Antibody variants against a Vibrio DUF3283 family protein

A tryptophan stands out on the helical surface that this antibody Fv covers, among a mix of nonpolar and charged side chains. The target is a DUF3283 family protein from Vibrio.

Target sequence: MITHSTMSFNLANKSSQDRLRIELDKQASYIVWQLKQGKTTVDEVNSKLRSFREEQDKDWFIESLEHYKKIMGVS

Starting Fv: VH: QVQLVQSGAEVKKPGSSVKVSCKASGYTSIYGLFNWVRQAPGQGLEYLGIIHEGIGFTNYNEKFKGRVTITADKSTSTAYMELSSLRSEDTAVYYCARPEFKGERLSHSLAVWGQGTMVTVSS VL: DVVMTQSPLSLPVTLGQPASISCRSSQSLLKSDGNTDLYWFQQRPGQSPRRLIYQVSNLDSGVPDRFSGSGSGTDFTLKISRVEAEDVGVYYCMQGLQVPYTFGQGTKLEIK

Structure prediction before any mutation:
């Protein structure tokens, strides 16, 4: 009777995901700041949103976008 | 994981200025947010403003317009709050606070607080 | 500015009994994304504030599950199912919908 575990595989992915979450937060803060300054448009932000290949990455980015819109007073 | 350590207590005369520091230690993001809140003795909490240290954006409570300035030094992970033209009613404990990532989730407003800095304004 | 009103301002409670604190905002705290930016803080004597609950009902890590939050729109409630001695302090609600963030007046919880 032999069983296999994939637990060690997930540890490497966790570190990479943490860095990605932080990077997406930085990108969101910058994009909202550009929206406030008139240096980008809602259409360009929507294009960025459509470019995500993973739904989790998109959800994380949206979470940060809404956070910074509130802070910077952008609707 | 993130800790906010503030500068020590200050005693000031009316008309002067005070500058309080808040250093983030432990795990920190390069684009940190720092909020400032104060509490007069026996009173409630009053919001002063926020800075995004990475891009330099600030947003102040209009009540303090012209008297409060919030700055940051990204290289030392330190934010500063300066209040000018001090009055006796500015006597308060001044707190910094910020959001924090908890794993992959943004923990939202004022998750982590500094220990507070007592500022006493008296003649 | 959004005005936050707490009730009661003084709350003496017998150990082991429930406590309830109400908070009302002058405008809806519901955002277009479906989230509601209502937060609860505890300040024990001589300490900095500590966040207990974010976005109405989500307990922060390390907060005992005897604390709970509820409400919607403009009316919110913090409950403690069984008050313990370490719960003594002042409780604040806060709106995080727009800057400046604003707090309720505080509710001082005491053991009678």
């Amino acid at each position: 009777m032999i069983t296999h575990s994939t637990m060690s595989f997930n540890l490497a992915n966790k570190s990479s995901q943490d860095r990605l979450r932080i990077e997406l937060d930085k990108q969101a803060s910058y994009i909202v700041w550009q929206l406030k300054q008139g240096k980008t448009t809602v259409d360009e932000v929507n294009s960025k949103l459509r470019s995500f290949r993973e739904e989790q990455d998109k959800d994380w980015f949206i979470e940060s976008l809404e956070h910074y819109k509130k802070i910077m007073g952008v609707s | 994981q993130v800790q906010l350590v503030q500068s020590g207590a200050e005693v000031k005369k009316p008309g002067s200025s005070v500058k309080v520091s808040c250093k983030a230690s432990g795990y920190t993001s390069i684009y940190g947010l720092f909020n400032w809140v104060r509490q007069a003795p026996g009173q409630g909490l009053e919001y002063l403003g926020i800075i995004h240290e990475g891009i330099g954006f600030t947003n102040y409570n209009e009540k303090f317009k012209g008297r409060v300035t919030i700055t940051a030094d990204k290289s030392t992970s330190t934010a500063y709050m300066e209040l000018s033209s001090l009055r006796s009613e500015d006597t308060a404990v001044y707190y910094c606070a910020r959001p924090e990532f908890k794993g992959e989730r943004l923990s939202h407003s004022l998750a982590v607080w500094g220990q507070g800095t007592m500022v006493t304004v008296s003649s | 500015d959004v005005v936050m009103t707490q009730s009661p301002l003084s709350l003496p409670v017998t150990l082991g009994q429930p406590a309830s604190i109400s908070c009302r905002s002058s405008q809806s705290l519901l955002k277009s994304d479906g989230n509601t930016d209502l937060y609860w803080f505890q300040q024990r004597p001589g300490q900095s504030p500590r966040r207990l609950i974010y976005q109405v009902s989500n307990l922060d890590s390390g907060v005992p599950d005897r604390f709970s939050g509820s409400g919607s729109g403009t009316d919110f409630t913090l409950k403690i199912s069984r008050v313990e001695a370490e719960d003594v302090g002042v409780y604040y609600c806060m709106q995080g919908l727009q800057v400046p963030y604003t707090f309720g007046q505080g509710t001082k919880l005491e053991i009678k």

All the structures here are predictions, and every outcome is computed from the modelled interface rather than measured. Numbering runs sequentially along each chain, not by an antibody scheme.

In the starting model, CDR-H2 lies against target Trp33, Ile71 and Met72, CDR-H3 reaches toward target Arg21 and Glu63, and the light chain faces target Lys70. Each mutant is built from and compared with the incumbent, the best design so far.

1. Heavy-chain E104G removes a CDR-H3 glutamate that rests on target Trp60, sits near the like-charged Asp18 and has a backbone hydrogen bond to Arg21. The modelled interaction is essentially unchanged, and the starting design remains the incumbent. Glycine only grazes these residues, so relief from repulsion may be offset by lost contact.

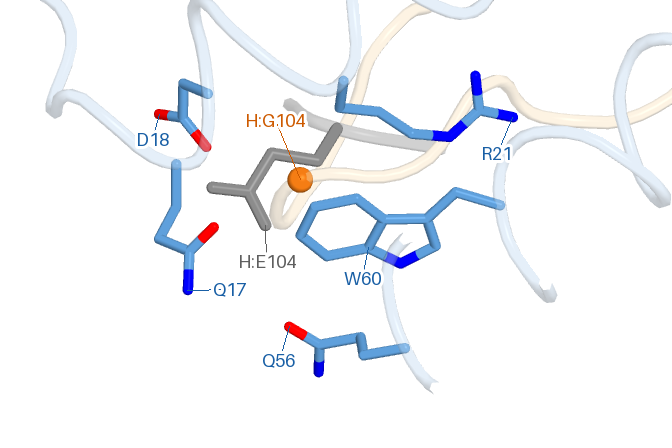
Heavy-chain E104G near target Asp18, Arg21 and Trp60, with the old residue gray, the new one orange and target residues blue. These views use one predicted model apiece and draw its polar contacts as dashes; the text goes by what most predictions agree on, which may be fewer bonds.

2. Heavy-chain L33Y replaces a CDR-H1 leucine nestled against target His67, Tyr68 and Ile71. The modelled interface deteriorates, so leucine stays. The mutant cannot be placed reliably, but a bulky ring plausibly crowds this spot.

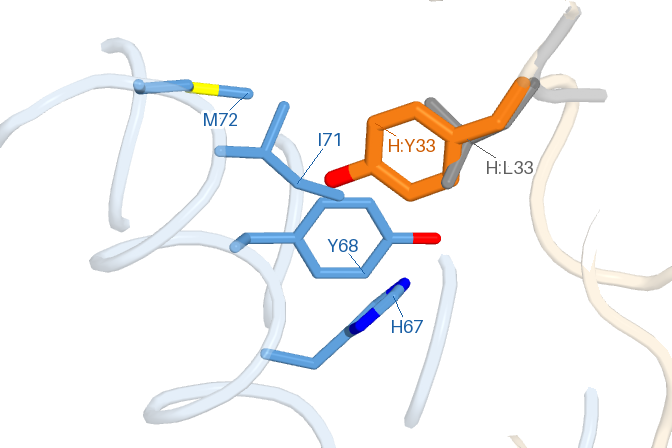
Heavy-chain L33Y, superposed on the incumbent's pose, beside target His67, Tyr68 and Ile71.

3. Also in CDR-H1, heavy-chain I30L alters an isoleucine with no consistent target contact. The modelled interface holds level, and the mutation is not kept. Leucine just brushes target Ile22, probably too lightly for the change in branching to matter.

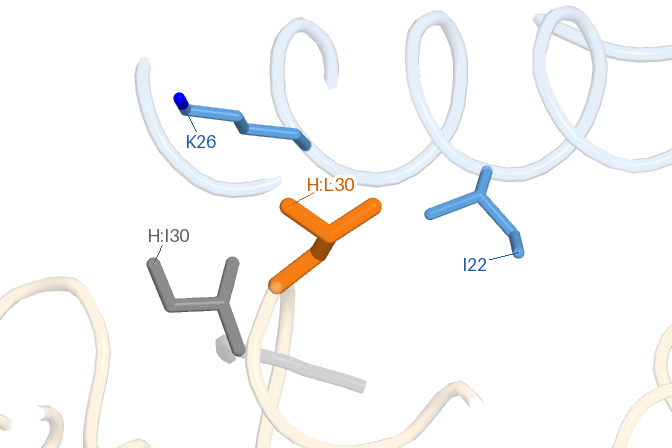
Heavy-chain I30L with target Ile22 and Lys26.

4. Heavy-chain L33F puts phenylalanine in place of the leucine that meets target His67, Tyr68 and Ile71. The modelled interaction gets much weaker, and the incumbent stands. Again there is no dependable pose. Since both aromatics lose, ring size or shape is a likelier cause than tyrosine's hydroxyl.

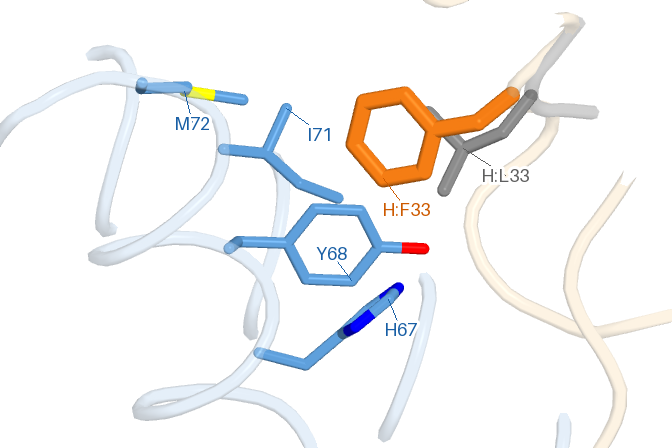
Heavy-chain L33F, overlaid on the incumbent's pose, beside target His67, Tyr68 and Ile71.

5. In CDR-H2, heavy-chain I55S exchanges an isoleucine lying on target Trp33 and Met72 for serine. The modelled interface deteriorates sharply, so isoleucine is retained. The new pose is uncertain, but a small polar side chain would presumably cover this hydrophobic patch poorly.

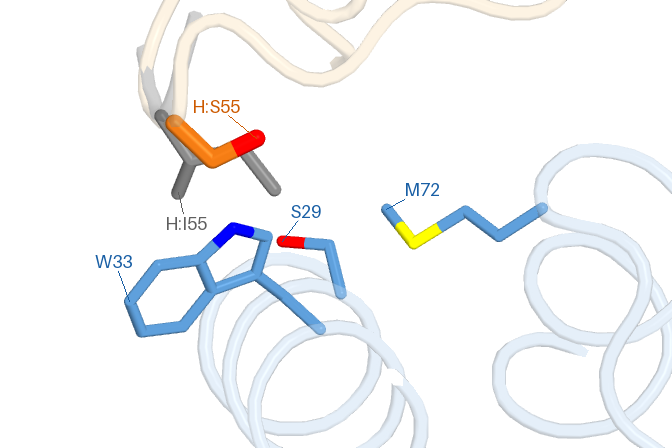
Heavy-chain I55S with target Ser29, Trp33 and Met72.

6. This mutant combines heavy-chain Y31L and F101T. The CDR-H1 tyrosine leans on target Lys26, and the CDR-H3 phenylalanine on target Arg21, Ile22 and Asp25. The modelled interaction gets weaker, and both mutations are dropped. No trustworthy pose emerges. Losing broad aromatic surfaces may be the cost, though neither mutation can be blamed alone.

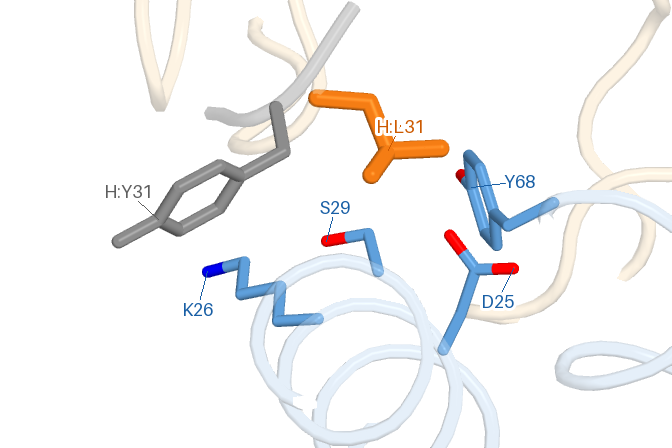
Heavy-chain Y31L, superposed on the incumbent's pose, near target Asp25, Lys26 and Ser29.

7. Heavy-chain R105G takes out a CDR-H3 arginine that forms a salt bridge with target Glu63. The modelled interaction stays about the same, leaving the incumbent in place. Glycine hardly reaches target Arg21 or Glu63, while heavy-chain Ile55 picks up contact with target Ser29. The salt bridge may contribute little, as is common where water competes for the charges.

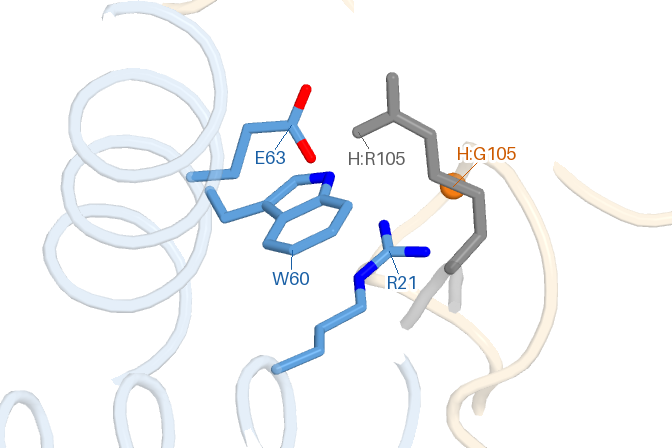
Heavy-chain R105G with target Arg21, Trp60 and Glu63.

8. Heavy-chain S109V in CDR-H3 comes together with light-chain L97Q in CDR-L3. Both original residues only skim target Lys70. The modelled interface improves, and this mutant becomes the incumbent. The valine now brushes target His67, and the glutamine still skims Lys70. Such faint contacts do not explain the gain, and the credit belongs to the pair.

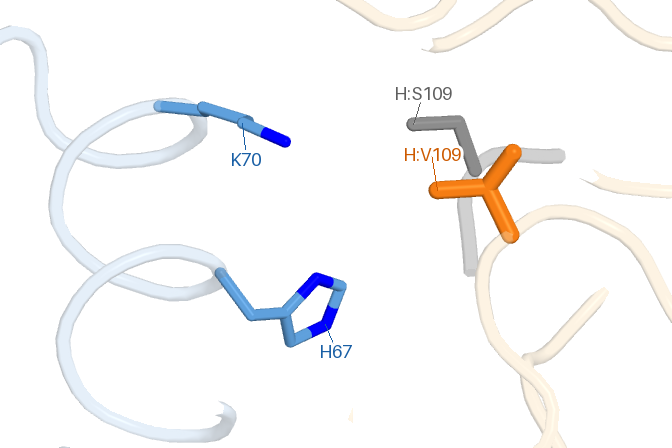
Heavy-chain S109V with target His67 and Lys70.

9. Heavy-chain H52L replaces a CDR-H2 histidine that hydrogen-bonds to target Ser29 and fits against both it and Tyr68. The result is a weaker modelled interaction, so histidine stays. Leucine keeps the Tyr68 contact but loses Ser29, and heavy-chain Leu33 comes off target Ile71. The position seems to need a side chain that can both pack and hydrogen-bond.

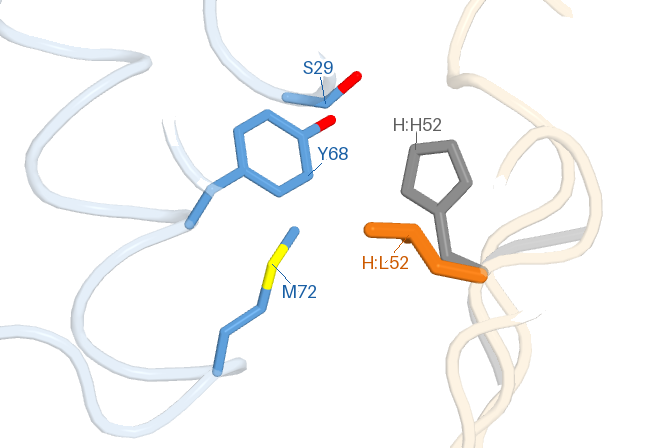
Heavy-chain H52L with target Ser29, Tyr68 and Met72.

10. Light-chain K31S changes a CDR-L1 lysine that is only marginally in contact with target Lys70. The modelled interaction gets stronger, and the mutation joins the incumbent. Serine is likewise at the fringe of Lys70, while heavy-chain Ile30 settles onto target Ile22. The lysines lie close together in the starting model, so reduced charge repulsion is a reasonable explanation.

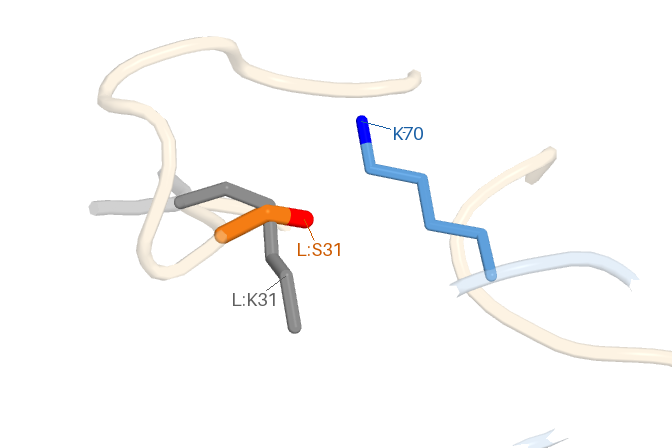
Light-chain K31S beside target Lys70.

11. Heavy-chain F57R substitutes arginine for the CDR-H2 phenylalanine set among target Trp33, Lys36, Ile71 and Met72. The modelled interface deteriorates severely, and the mutant is set aside. Its pose is unresolved, but a positive charge probably suits neither the nonpolar surroundings nor the neighboring Lys36.

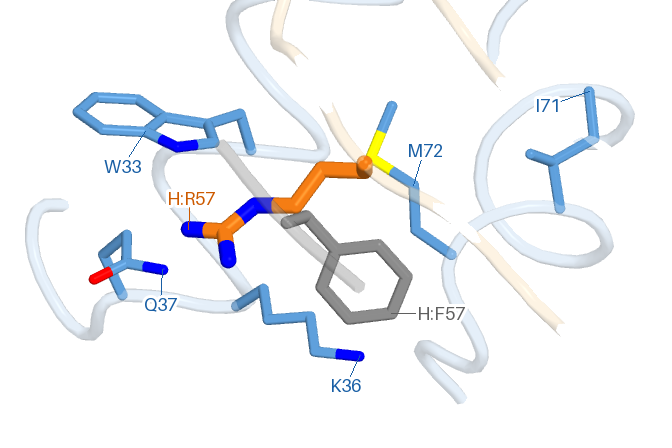
Heavy-chain F57R with target Trp33, Lys36, Ile71 and Met72.

12. Heavy-chain F101W is paired with light-chain Q97L, a return to the starting leucine. In the incumbent, the phenylalanine rests on target Arg21 and Asp25, and the glutamine grazes target Lys70. The modelled interaction weakens, and neither mutation is kept. Both new residues make much the same contacts as the old. Elsewhere, light-chain Ser31 gains a hydrogen bond to target Lys70, light-chain Asp37 stops packing against that lysine, and light-chain Asp33 is no longer close to the like charge of target Glu66. These mixed shifts give no clear cause, and neither mutation is isolated.

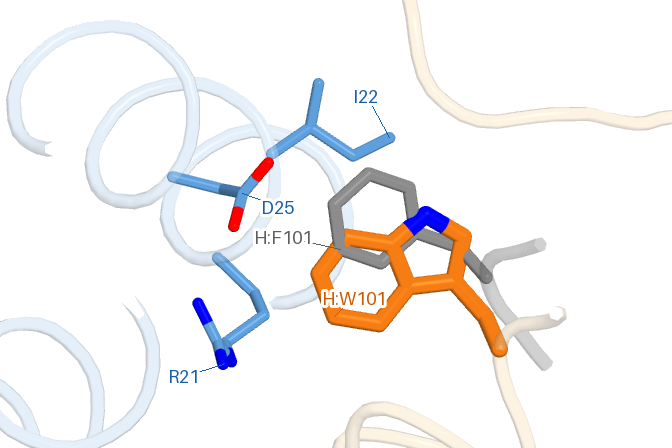
Heavy-chain F101W with target Arg21, Ile22 and Asp25.

13. Heavy-chain L106V shortens a CDR-H3 leucine that lies against target Glu63 and His67, with a backbone hydrogen bond to Glu63. The modelled interface comes out about even, so the incumbent holds. Valine contacts target Arg21 instead. Heavy-chain Ile30 and Leu33 lose target Ile22 and His67, respectively, and heavy-chain Glu104 loses its hydrogen bond to Arg21. The contacts do not show why these losses cost so little.

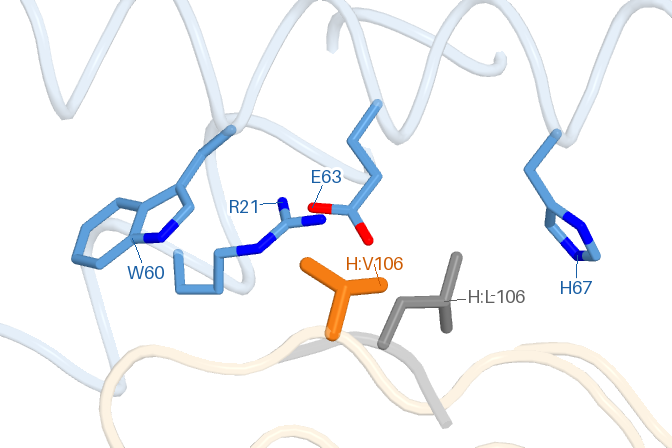
Heavy-chain L106V with target Arg21, Glu63 and His67.

14. Heavy-chain N59W replaces a CDR-H2 asparagine that hydrogen-bonds to the backbone of target Ile71. The modelled interaction becomes far weaker, and asparagine is retained. Tryptophan finds no stable target contact, although heavy-chain Ile55 now reaches target Tyr30. The large indole probably cannot reproduce the short amide's hydrogen-bond geometry.

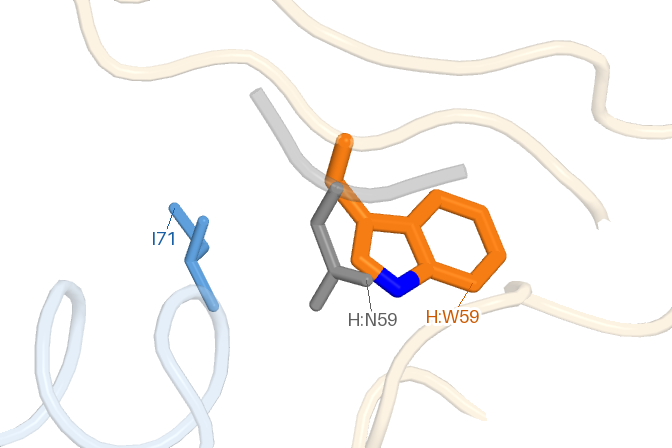
Heavy-chain N59W beside target Ile71.

15. Heavy-chain E104G is now made in the current incumbent, where the glutamate lies against target Arg21 and Trp60 and has a backbone hydrogen bond to Arg21. The modelled interface improves, making this mutant the incumbent. Glycine merely brushes target Asp18. Heavy-chain Phe101 trades target Asp25 for Asp18, while heavy-chain Leu106 moves from target Glu63 and His67 to Arg21 and Asp25. Glycine's flexibility may let the loop reseat. The same mutation is neutral in mutant 1, so its benefit appears to depend on the surrounding sequence.

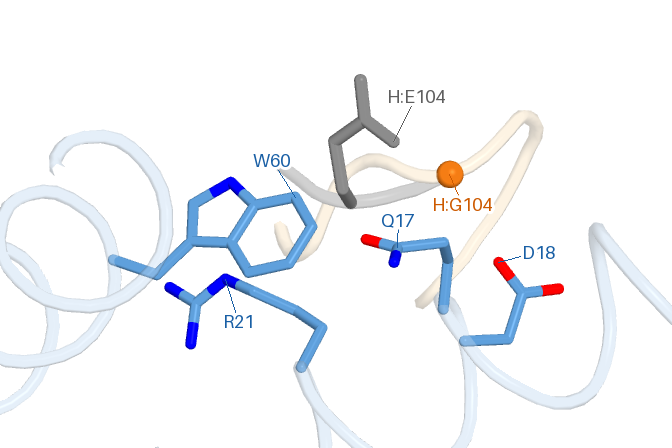
Heavy-chain E104G with target Gln17, Asp18, Arg21 and Trp60.

The best design overall is mutant 15, carrying heavy-chain E104G and S109V with light-chain K31S and L97Q. Its modelled interaction is much stronger than the starting design's, and its interface is predicted with confidence.

Final Fv: VH: QVQLVQSGAEVKKPGSSVKVSCKASGYTSIYGLFNWVRQAPGQGLEYLGIIHEGIGFTNYNEKFKGRVTITADKSTSTAYMELSSLRSEDTAVYYCARPEFKGGRLSHVLAVWGQGTMVTVSS VL: DVVMTQSPLSLPVTLGQPASISCRSSQSLLSSDGNTDLYWFQQRPGQSPRRLIYQVSNLDSGVPDRFSGSGSGTDFTLKISRVEAEDVGVYYCMQGQQVPYTFGQGTKLEIK

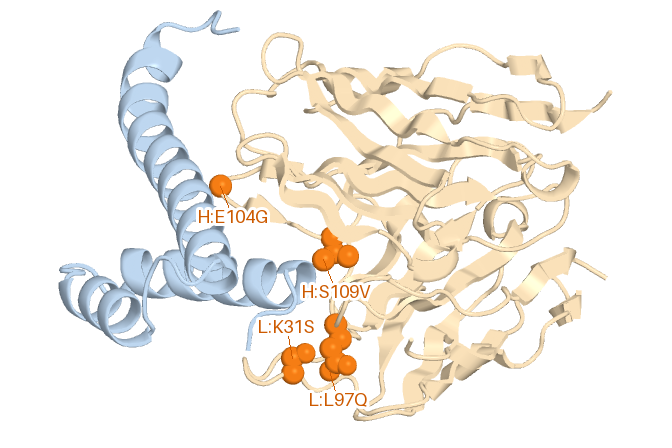
The whole final complex, with the target pale blue, the Fv pale orange and side chains that differ from the start as orange spheres.

The predictions favor a binder that covers target Trp33, Ile71 and Met72 with hydrophobic side chains, here heavy-chain Ile55 and Phe57. Beside them, they favor a compact aliphatic residue, heavy-chain Leu33, against target His67, Tyr68 and Ile71. Well-placed polar groups complete this core: heavy-chain His52 hydrogen-bonds to target Ser29, and heavy-chain Asn59 to the target Ile71 backbone. The heavy-chain changes to avoid are aromatics at 33, a small polar residue at 55, a positive charge at 57, and replacements that give up the hydrogen bonds at 52 or 59.

Around target Lys70, the predictions prefer neutral serine to lysine at light-chain position 31. Light-chain Asp33 and Asp37 form salt bridges to Lys70 in the final model, and heavy-chain His108 hydrogen-bonds to target Asp25, though no mutant tests these. Heavy-chain Tyr31 and Phe101 seem worth keeping, as do heavy-chain Val109 and light-chain Gln97, on the evidence of paired mutations only. Heavy-chain positions 104 to 106 each tolerate a smaller residue, and glycine at 104 is favored once the other retained mutations are present.